# Fitting a nanobody to a helical face of acylphosphatase

Exposed helices pose a mixed chemical problem. On this acylphosphatase from a Bacteroidota bacterium, aromatic rings and a methionine lie among lysines, acids and small hydroxyl groups. A binder has to cover the greasy parts without stranding the polar ones, which pay a price for leaving water.

The structures and outcomes here are all computed, with a prediction standing in for any laboratory measurement.

Target sequence: MPRARWRVQIFGKVQGVFFRKYAQMTAESLGLGGFVQNEPDGSVLAEIEGEEDALEKFVQWAHRGSPAARVERVVVKKDLPLVGEQAFRITG

Starting nanobody: QVQLAESGGGLVQAGGSLRLSCAASGRTLSLYNMGWFRQAPGKERDFVAGILLILGLIYYADSVKGRFTITRDNYKNTLYLQMDSLKPEDTAVYYCKGVLVNLENDNFEKVWGQGTLVTVSS

In silico complex, binder last:
């Protein structure tokens, strides 16, 4: 039952392909809170918070991404401080 | 248009088992994922178990891990929830949820079933 918070940065052709919308639907289906946003360098950044099994499943999904995405690399930083977010939001 | 219909709810003694079914009909090829939620009296709807259909990834809430098992029959477009070792705190209306995606415009739509009541007596 341990909750954790991870930072996930996704590189590739990941902006302009509905990546954030698919990420939101996936996170909600996994019961995860947090956010997802586009970054100025062309990557997508997410922070995901919840049960560790669900975090791992989100990262598995992120390697595939949205149908039109071409994901080249996913970088995960674990052990972020918990925020207590219940909802998953698109922030930018 | 997708419709979801739950069945299999009822009254069962603690320690018992039930199997819930969620039959999907309509344009079911647009399903992105499916899952089970439950709502106890006076509480919010809580996640129970789900499946990401594109990857076949199954996931459970901690409160049901080891006791509940999700399966599906793609031929019948039916999602099942096998519930074993039931406890009084599992008493709730159980809802099936589908998330649909239209690949032409990448719009998502959420659909819910009508719910099926599960009562676990002590």
């Amino acid at each position: 039952m341990p909750r954790a918070r991870w930072r996930v940065q996704i590189f590739g052709k990941v902006q302009g392909v509905f990546f954030r919308k698919y990420a939101q639907m996936t996170a909600e289906s996994l019961g995860l809170g947090g956010f997802v946003q586009n970054e100025p360098d062309g990557s997508v950044l997410a922070e995901i918070e919840g049960e560790e099994d669900a975090l791992e499943k989100f990262v598995q999904w992120a390697h595939r991404g949205s149908p039109a995405a071409r994901v080249e690399r996913v970088v995960v930083k674990k052990d972020l401080p918990l925020v207590g977010e219940q909802a998953f939001r698109i922030t930018g | 248009q997708v419709q979801l219909a739950e069945s299999g709810g009822g009254l069962v003694q603690a320690g018992g088992s039930l199997r819930l079914s969620c039959a999907a009909s309509g344009r079911t090829l647009s399903l992105y994922n499916m899952g089970w939620f439950r709502q106890a009296p006076g509480k919010e709807r809580d996640f129970v178990a789900g499946i990401l259909l594109i990857l076949g990834l199954i996931y459970y809430a901690d409160s049901v891990k080891g006791r509940f098992t999700i399966t599906r029959d793609n031929y019948k477009n039916t999602l099942y929830l096998q519930m074993d070792s039931l406890k009084p705190e599992d008493t709730a209306v159980y809802y099936c949820k589908g998330v649909l995606v239209n690949l032409e415009n990448d719009n998502f739509e959420k659909v819910w079933g009508q719910g099926t009541l599960v009562t676990v007596s002590s």

Numbering runs sequentially along each chain, not by an antibody scheme. Each variant is built on and compared with the template, the best design so far. Substituted residues always belong to the binder.

## Tyr32 to Arg, Leu52 to Phe, Val101 to Leu

The first variant has arginine in place of Tyr32, phenylalanine in place of Leu52 and leucine in place of Val101. Tyr32, in CDR1, hydrogen-bonds to the target's Thr26 and Trp61. It and Val101 (CDR3) lean on target Tyr22, while Leu52 (CDR2) meets Thr26.

With these substitutions, the binder may well bind far less avidly, the model suggests. No reliable pose emerges. Losing the tyrosine's ring and hydroxyl is one plausible cause.

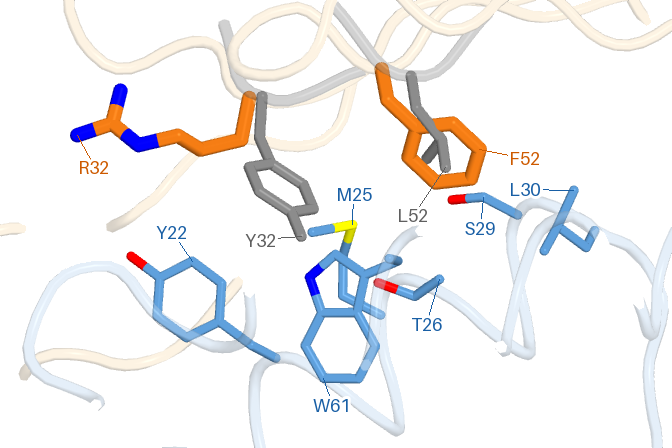
Phe52 and Arg32 near target Tyr22, Thr26 and Trp61, with old side chains gray, new ones orange and target residues blue. Here and below, any dashes link polar atoms that lie close in one sampled model; the description keeps to bonds found in a majority of the models.

## Leu52 to Gln, Asp106 to Val, Lys110 to Tyr

Next come glutamine in place of Leu52, valine in place of Asp106 and tyrosine in place of Lys110. Leu52 touches the target's Thr26. In CDR3, Asp106 hydrogen-bonds to target Tyr22, and Lys110 forms a salt bridge with target Glu28.

Predicted affinity falls sharply, and the binder cannot be placed with confidence. Neither CDR3 replacement can reproduce its predecessor's polar bond, which may be why.

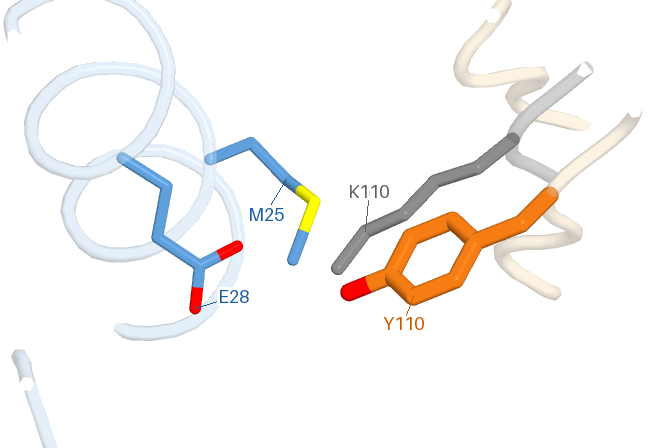
Tyrosine in place of Lys110, near target Met25 and Glu28.

## Asn33 to Asp, Asp106 to Leu, Lys110 to Val

This variant has aspartate in place of Asn33, leucine in place of Asp106 and valine in place of Lys110. The original residues bond to the target's Ser29, Tyr22 and Glu28, respectively.

These substitutions yield a much looser predicted binder, with no dependable pose. Again, uncharged side chains apparently stand in poorly for the CDR3 charges, though Asp33 could contribute.

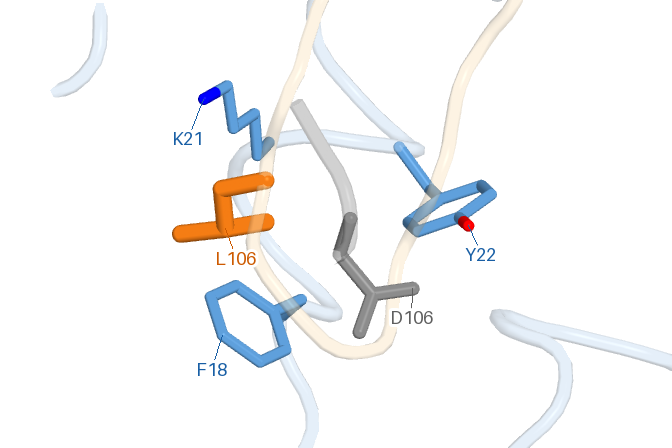
Leucine in place of Asp106, laid onto the earlier design's pose, near target Phe18, Lys21 and Tyr22.

## Leu100 to Arg, Val101 to Leu, Phe108 to Ile

CDR3 receives arginine in place of Leu100, leucine in place of Val101 and isoleucine in place of Phe108. Leu100 has no consistent partner, Val101 touches the target's Tyr22, and Phe108 covers its Lys21, Tyr22 and Met25.

With all three made, the binder is expected to bind better, and this becomes the template. The pose shifts: Leu101 reaches target Lys21 as well as Tyr22, Ile108 settles on Gln24 and Met25, and Arg100 only grazes Met25. Binder Tyr32 loses its contacts, while binder Ile54 finds target Trp61. A longer side chain at 101 and a smaller one at 108 may share the helix surface better.

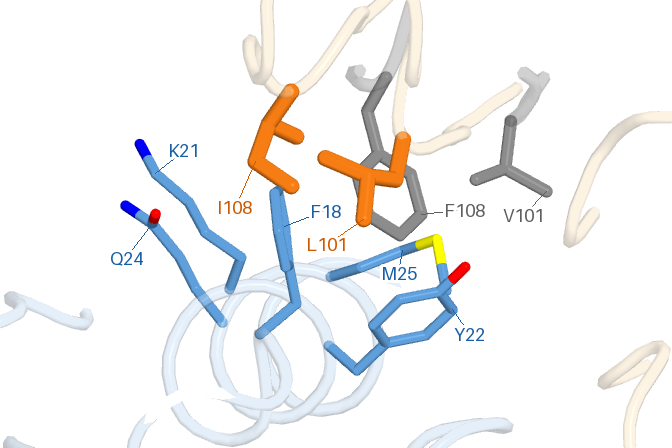
Isoleucine in place of Phe108 and leucine in place of Val101, near target Lys21, Tyr22, Gln24 and Met25.

## Tyr59 to Glu, Val99 to Pro, Leu103 to Pro

Here we have glutamate in place of Tyr59 and prolines in place of Val99 and Leu103. Tyr59, in CDR2, lies against the target's Leu30 and Lys57 and hydrogen-bonds to its Ser29 backbone. Val99 contacts target Met25 and Glu28, and Leu103 brushes Tyr22.

For this variant, computed binding is far lower, and the pose is uncertain. Glutamate lacks the ring's packing surface, and prolines may distort CDR3.

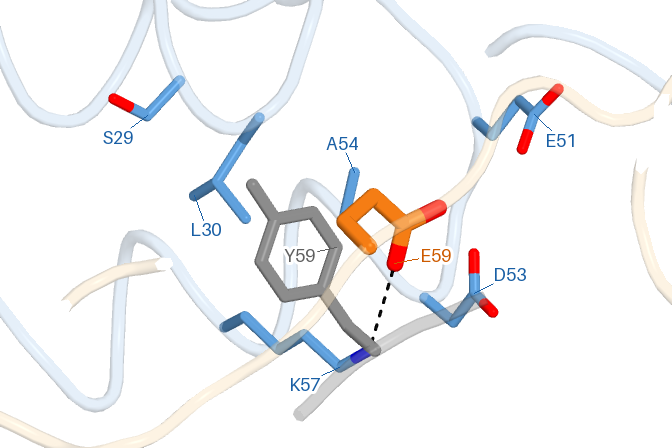
Glutamate in place of Tyr59, near target Leu30, Glu51 and Lys57.

## Leu52 to Asp, Leu55 to Glu, Tyr59 to Arg

CDR2 takes aspartate in place of Leu52, glutamate in place of Leu55 and arginine in place of Tyr59. Leu52 now skims the target's Thr26 and Ser29, Leu55 has no regular contact, and Tyr59 rests on target Leu30 and Lys57.

The modelled complex is likely far looser than the template's, with no trustworthy pose. Three new charges are probably costly to shield from water in a loop that packs through nonpolar groups.

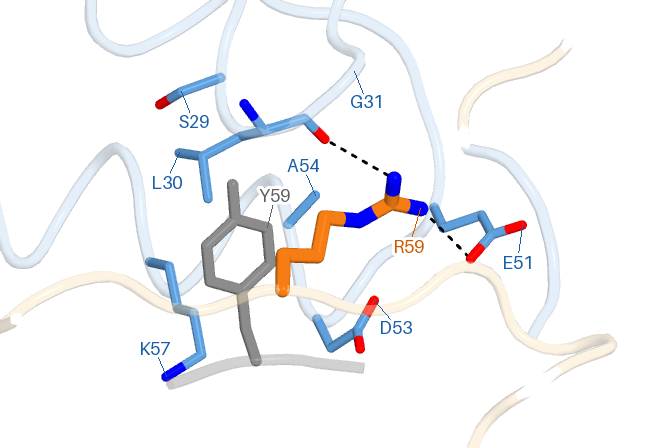
Arginine in place of Tyr59, near target Leu30, Asp53 and Lys57.

## Leu55 to Ile, Leu57 to Ile, Leu101 to Lys

This variant carries isoleucines in place of Leu55 and Leu57, and lysine in place of Leu101. Leu55 has no steady partner, Leu57 touches the target's Gln60, and Leu101 sits on its Lys21 and Tyr22.

The binder may well bind much less avidly, according to the model, which finds no convincing pose. Repulsion between Lys101 and target Lys21 is a reasonable suspect, although the isoleucines are not cleared.

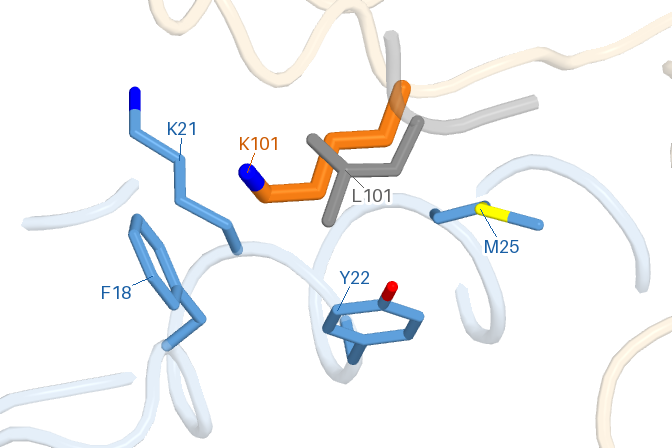
Lysine in place of Leu101, near target Phe18, Lys21 and Tyr22.

## Leu52 to Ala, Arg100 to Lys, Leu101 to Tyr

Now come alanine in place of Leu52, lysine in place of Arg100 and tyrosine in place of Leu101. The first two originals only graze the target, while Leu101 contacts its Lys21 and Tyr22.

Predicted affinity goes down. Ala52 loses touch, and Lys100 brushes target Met25 as arginine did. Tyr101 adds target Phe18, but binder Ile108 leaves Met25, so the ring may gain surface at a neighbor's expense.

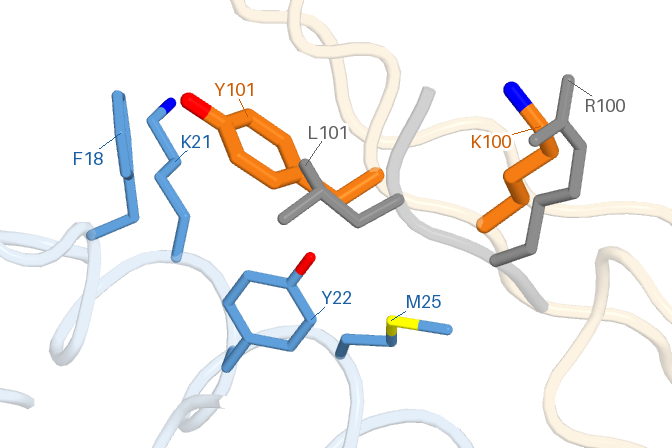
Tyr101 and Lys100 near target Phe18, Lys21, Tyr22 and Met25.

## Asn33 to Ser, Leu101 to Phe, Lys110 to Arg

The substitutions are serine in place of Asn33, phenylalanine in place of Leu101 and arginine in place of Lys110. Asn33 hydrogen-bonds to the target's Ser29, Leu101 meets its Lys21 and Tyr22, and Lys110 pairs with its Glu28.

Together they yield a looser predicted binder. Arg110 keeps the salt bridge and Phe101 reaches target Phe18, but Ser33 makes no hydrogen bond, and binder Lys97 and Val99 lose contacts with Glu28. A ring at 101 may again unsettle the loop.

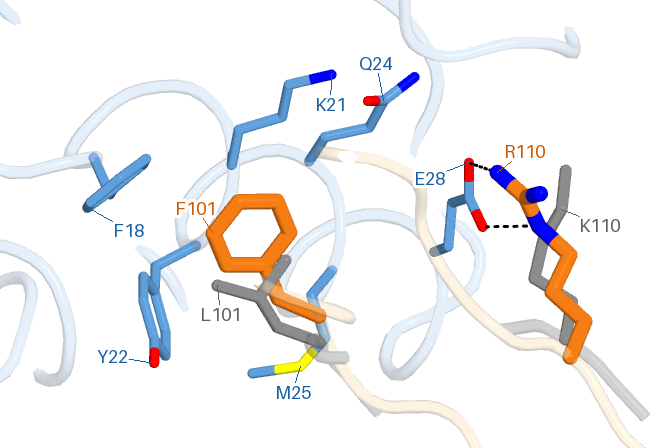
Phe101 and Arg110 near target Phe18, Tyr22 and Glu28.

## Val99 to Asp, Leu103 to Glu, Asn107 to Arg

CDR3 gets aspartate in place of Val99, glutamate in place of Leu103 and arginine in place of Asn107. Val99 touches the target's Met25 and Glu28, Leu103 skims its Tyr22, and Asn107 has no lasting contact.

If these are made, the binder is predicted to bind far better, and the variant becomes the template. Glu103 lies against target Phe18 and hydrogen-bonds to Tyr22, Asp99 stays on Met25, and Arg107 remains unengaged. CDR2 gains packing on target Lys57, Trp61 and Pro67, though binder Lys97 releases Glu28. The new hydrogen bond may help, but no substitution can be credited alone.

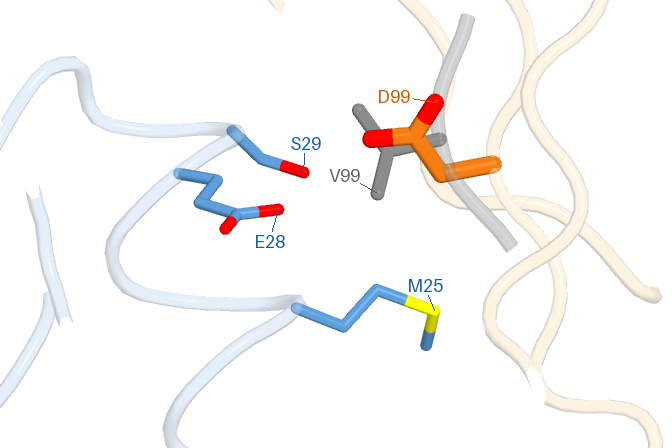
Aspartate in place of Val99, near target Met25, Glu28 and Ser29.

## Leu55 to Glu, Leu57 to Ile, Asp99 to Asn

This variant has glutamate in place of Leu55, isoleucine in place of Leu57 and asparagine in place of Asp99. Leu55 now touches the target's Arg64, Leu57 its Lys57, Gln60 and Trp61, and Asp99 its Met25.

Computed binding is much lower. Yet all these contacts survive, and Asn99 adds a hydrogen bond to target Ser29, so the contacts do not explain the drop.

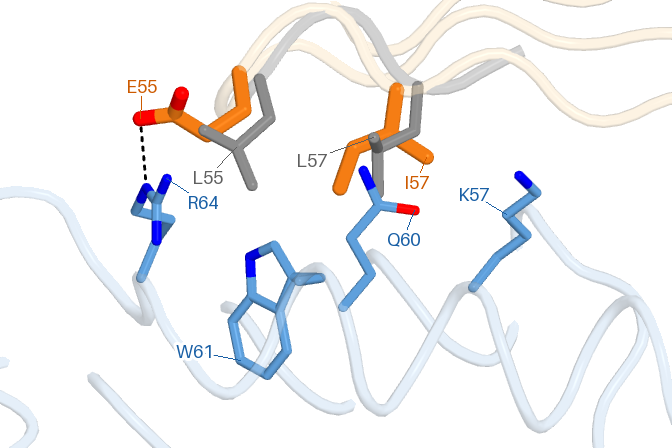
Ile57 and Glu55 near target Lys57, Gln60, Trp61 and Arg64.

## Leu53 to Phe, Ile54 to Leu, Ile108 to Tyr

Next are phenylalanine in place of Leu53, leucine in place of Ile54 and tyrosine in place of Ile108. Leu53 brushes the target's Tyr22 and Met25, Ile54 contacts its Trp61, Arg64 and Pro67, and Ile108 its Gln24 and Met25.

The modelled complex is likely about as tight as before, and the template stays. Phe53 packs more fully, and Tyr108 hydrogen-bonds to target Gln24 and the Lys21 backbone, but Leu54 lacks the Trp61 contact. Gains and losses may cancel.

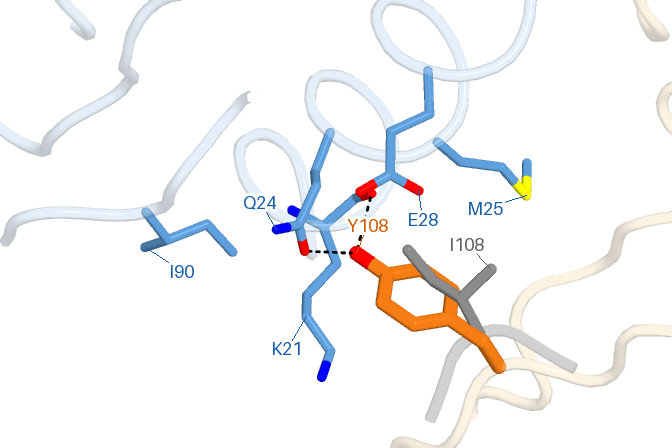
Tyrosine in place of Ile108, near target Lys21, Gln24 and Met25.

## Asn33 to Ser, Leu52 to Ile, Lys110 to Arg

Here are serine in place of Asn33, isoleucine in place of Leu52 and arginine in place of Lys110. The originals engage the target's Ser29, Leu30 and Glu28, respectively.

The binder may well bind more avidly, the model indicates, and this becomes the template. Ser33 and Arg110 preserve the hydrogen bond and salt bridge, while Ile52 moves to target Thr26. Binder Ile54 loses its packing, but Tyr32 returns to target Tyr22 and Thr26 and also meets Met25, which may explain the gain. Ser33 and Arg110 fared worse alongside Phe101, casting suspicion on that ring, though the template differed too.

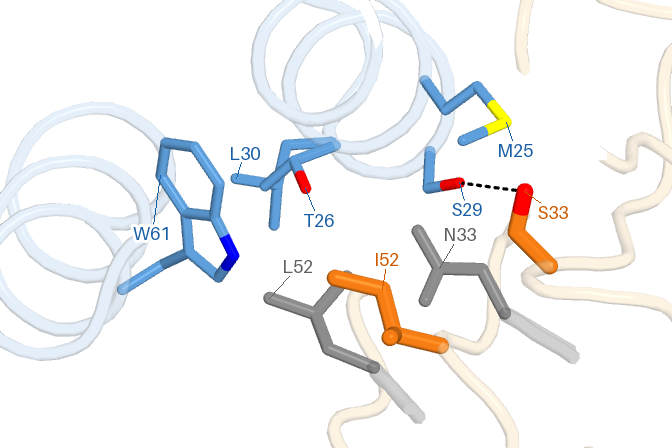
Ser33 and Ile52 near target Thr26, Ser29 and Leu30.

## Ile52 to Ser, Glu103 to Phe, Arg107 to Glu

This variant carries serine in place of Ile52, phenylalanine in place of Glu103 and glutamate in place of Arg107. Ile52 rests on the target's Thr26, Glu103 on its Phe18, and Arg107 grazes its Lys21.

Predicted affinity drops steeply, even though Phe103 keeps the Phe18 contact and Glu107 forms a salt bridge with Lys21. Ser52 leaves Thr26, and binder Tyr32 loses its hold on target Tyr22, Met25 and Thr26. Nonpolar bulk at 52 may help seat that tyrosine.

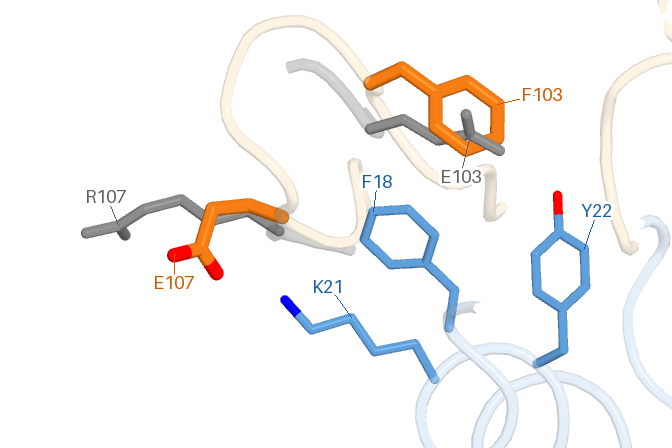
Phe103 and Glu107 near target Phe18, Lys21 and Tyr22.

## Ser33 to Asp, Gly50 to Tyr, Leu101 to Phe

Now we have aspartate in place of Ser33, tyrosine in place of Gly50 and phenylalanine in place of Leu101. Ser33 hydrogen-bonds to the target's Ser29, which Gly50 in CDR2 just brushes. Leu101 spans target Phe18, Lys21 and Tyr22.

The result is a far looser predicted binder without a credible pose. A tyrosine may not fit where glycine sat, and both other substitutions have appeared in weaker variants.

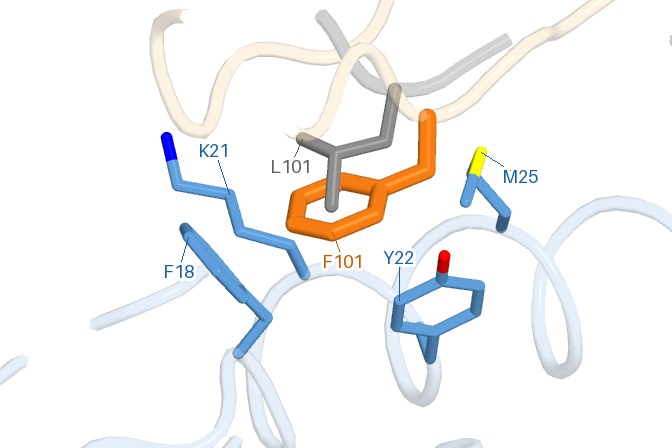
Phenylalanine in place of Leu101, laid onto the earlier design's pose, near target Phe18, Lys21 and Tyr22.

## Leu101 to Ile, Asp106 to Arg, Arg110 to Ser

CDR3 takes isoleucine in place of Leu101, arginine in place of Asp106 and serine in place of Arg110. Leu101 covers the target's Phe18, Lys21 and Tyr22, Asp106 bonds through its backbone to target Lys21, and Arg110 pairs with target Glu28.

With these made, the binder is expected to bind far worse. Ile101 shifts to Tyr22 and Met25, Arg106 keeps only a Phe18 contact, and Ser110 has no steady partner. Losing the salt bridge and putting positive charge near Lys21 probably both hurt.

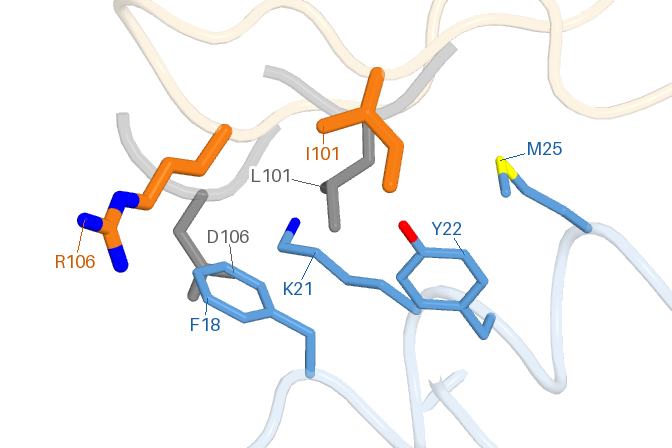
Ile101 and Arg106 near target Phe18, Lys21, Tyr22 and Met25.

## Ser33 to Val, Asp99 to Gln, Ile108 to Tyr

This variant has valine in place of Ser33, glutamine in place of Asp99 and tyrosine in place of Ile108. Ser33 hydrogen-bonds to the target's Ser29. Asp99 touches target Met25, close to the like-charged Glu28, and Ile108 lies on Lys21, Gln24 and Met25.

Computed binding is lower. Gln99 stays on Met25 and Tyr108 repeats its earlier hydrogen bonds, but Val33 can only pack against Ser29. The bonds from binder Tyr32 to target Thr26 and binder Lys97 to target Glu28 also vanish, and these polar losses may outweigh the gains.

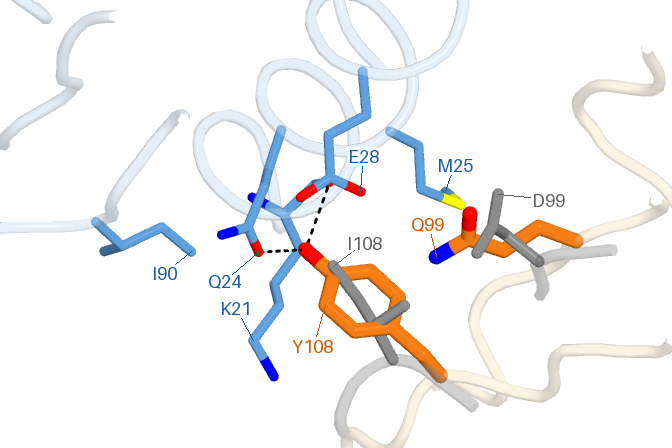
Tyr108 and Gln99 near target Lys21, Gln24, Met25 and Glu28.

## What this target wants from a binder

The best design overall is the template that introduced Ile52. It carries Ser33, Ile52, Asp99, Arg100, Leu101, Glu103, Arg107, Ile108 and Arg110, has a confidently modelled interface, and is predicted to bind far better than the start.

Final sequence: QVQLAESGGGLVQAGGSLRLSCAASGRTLSLYSMGWFRQAPGKERDFVAGIILILGLIYYADSVKGRFTITRDNYKNTLYLQMDSLKPEDTAVYYCKGDRLNEENDRIERVWGQGTLVTVSS

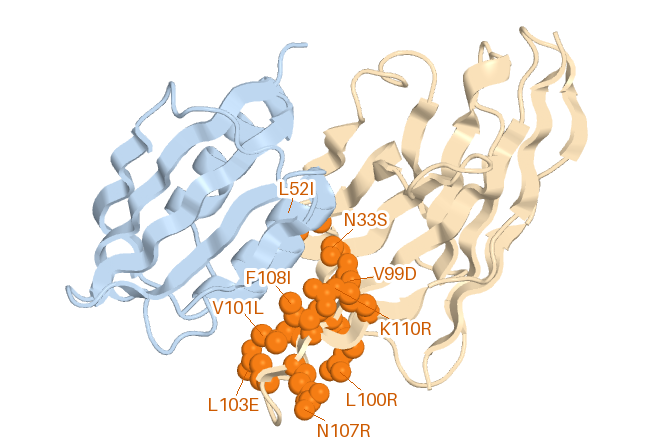
The final complex, with the target pale blue, the binder pale orange and side chains that differ from the start as orange spheres.

Since substitutions came in groups, these preferences are inferences. The predictions favor aliphatic cover for the target's Phe18 to Met25 stretch, from binder Leu101 and Ile108, with tyrosine apparently tolerated at 108. They favor Tyr32 reaching target Thr26 and Trp61, a branched nonpolar residue at 52, and a small neutral hydrogen-bonding residue at 33 for target Ser29. Binder Tyr59 and framework Phe47 cover target Leu30, while framework Asp62 and Lys65 engage target Met1 and Asp53.

Among charges, the predictions favor positive residues at binder positions 97 and 110 for target Glu28, and acids at 99, 103 and 106, though contacts do not explain the charge at 99. They argue against rings or lysine at 101, prolines in CDR3, bulk at 50, new charges in CDR2, and giving up the positive charge at 110.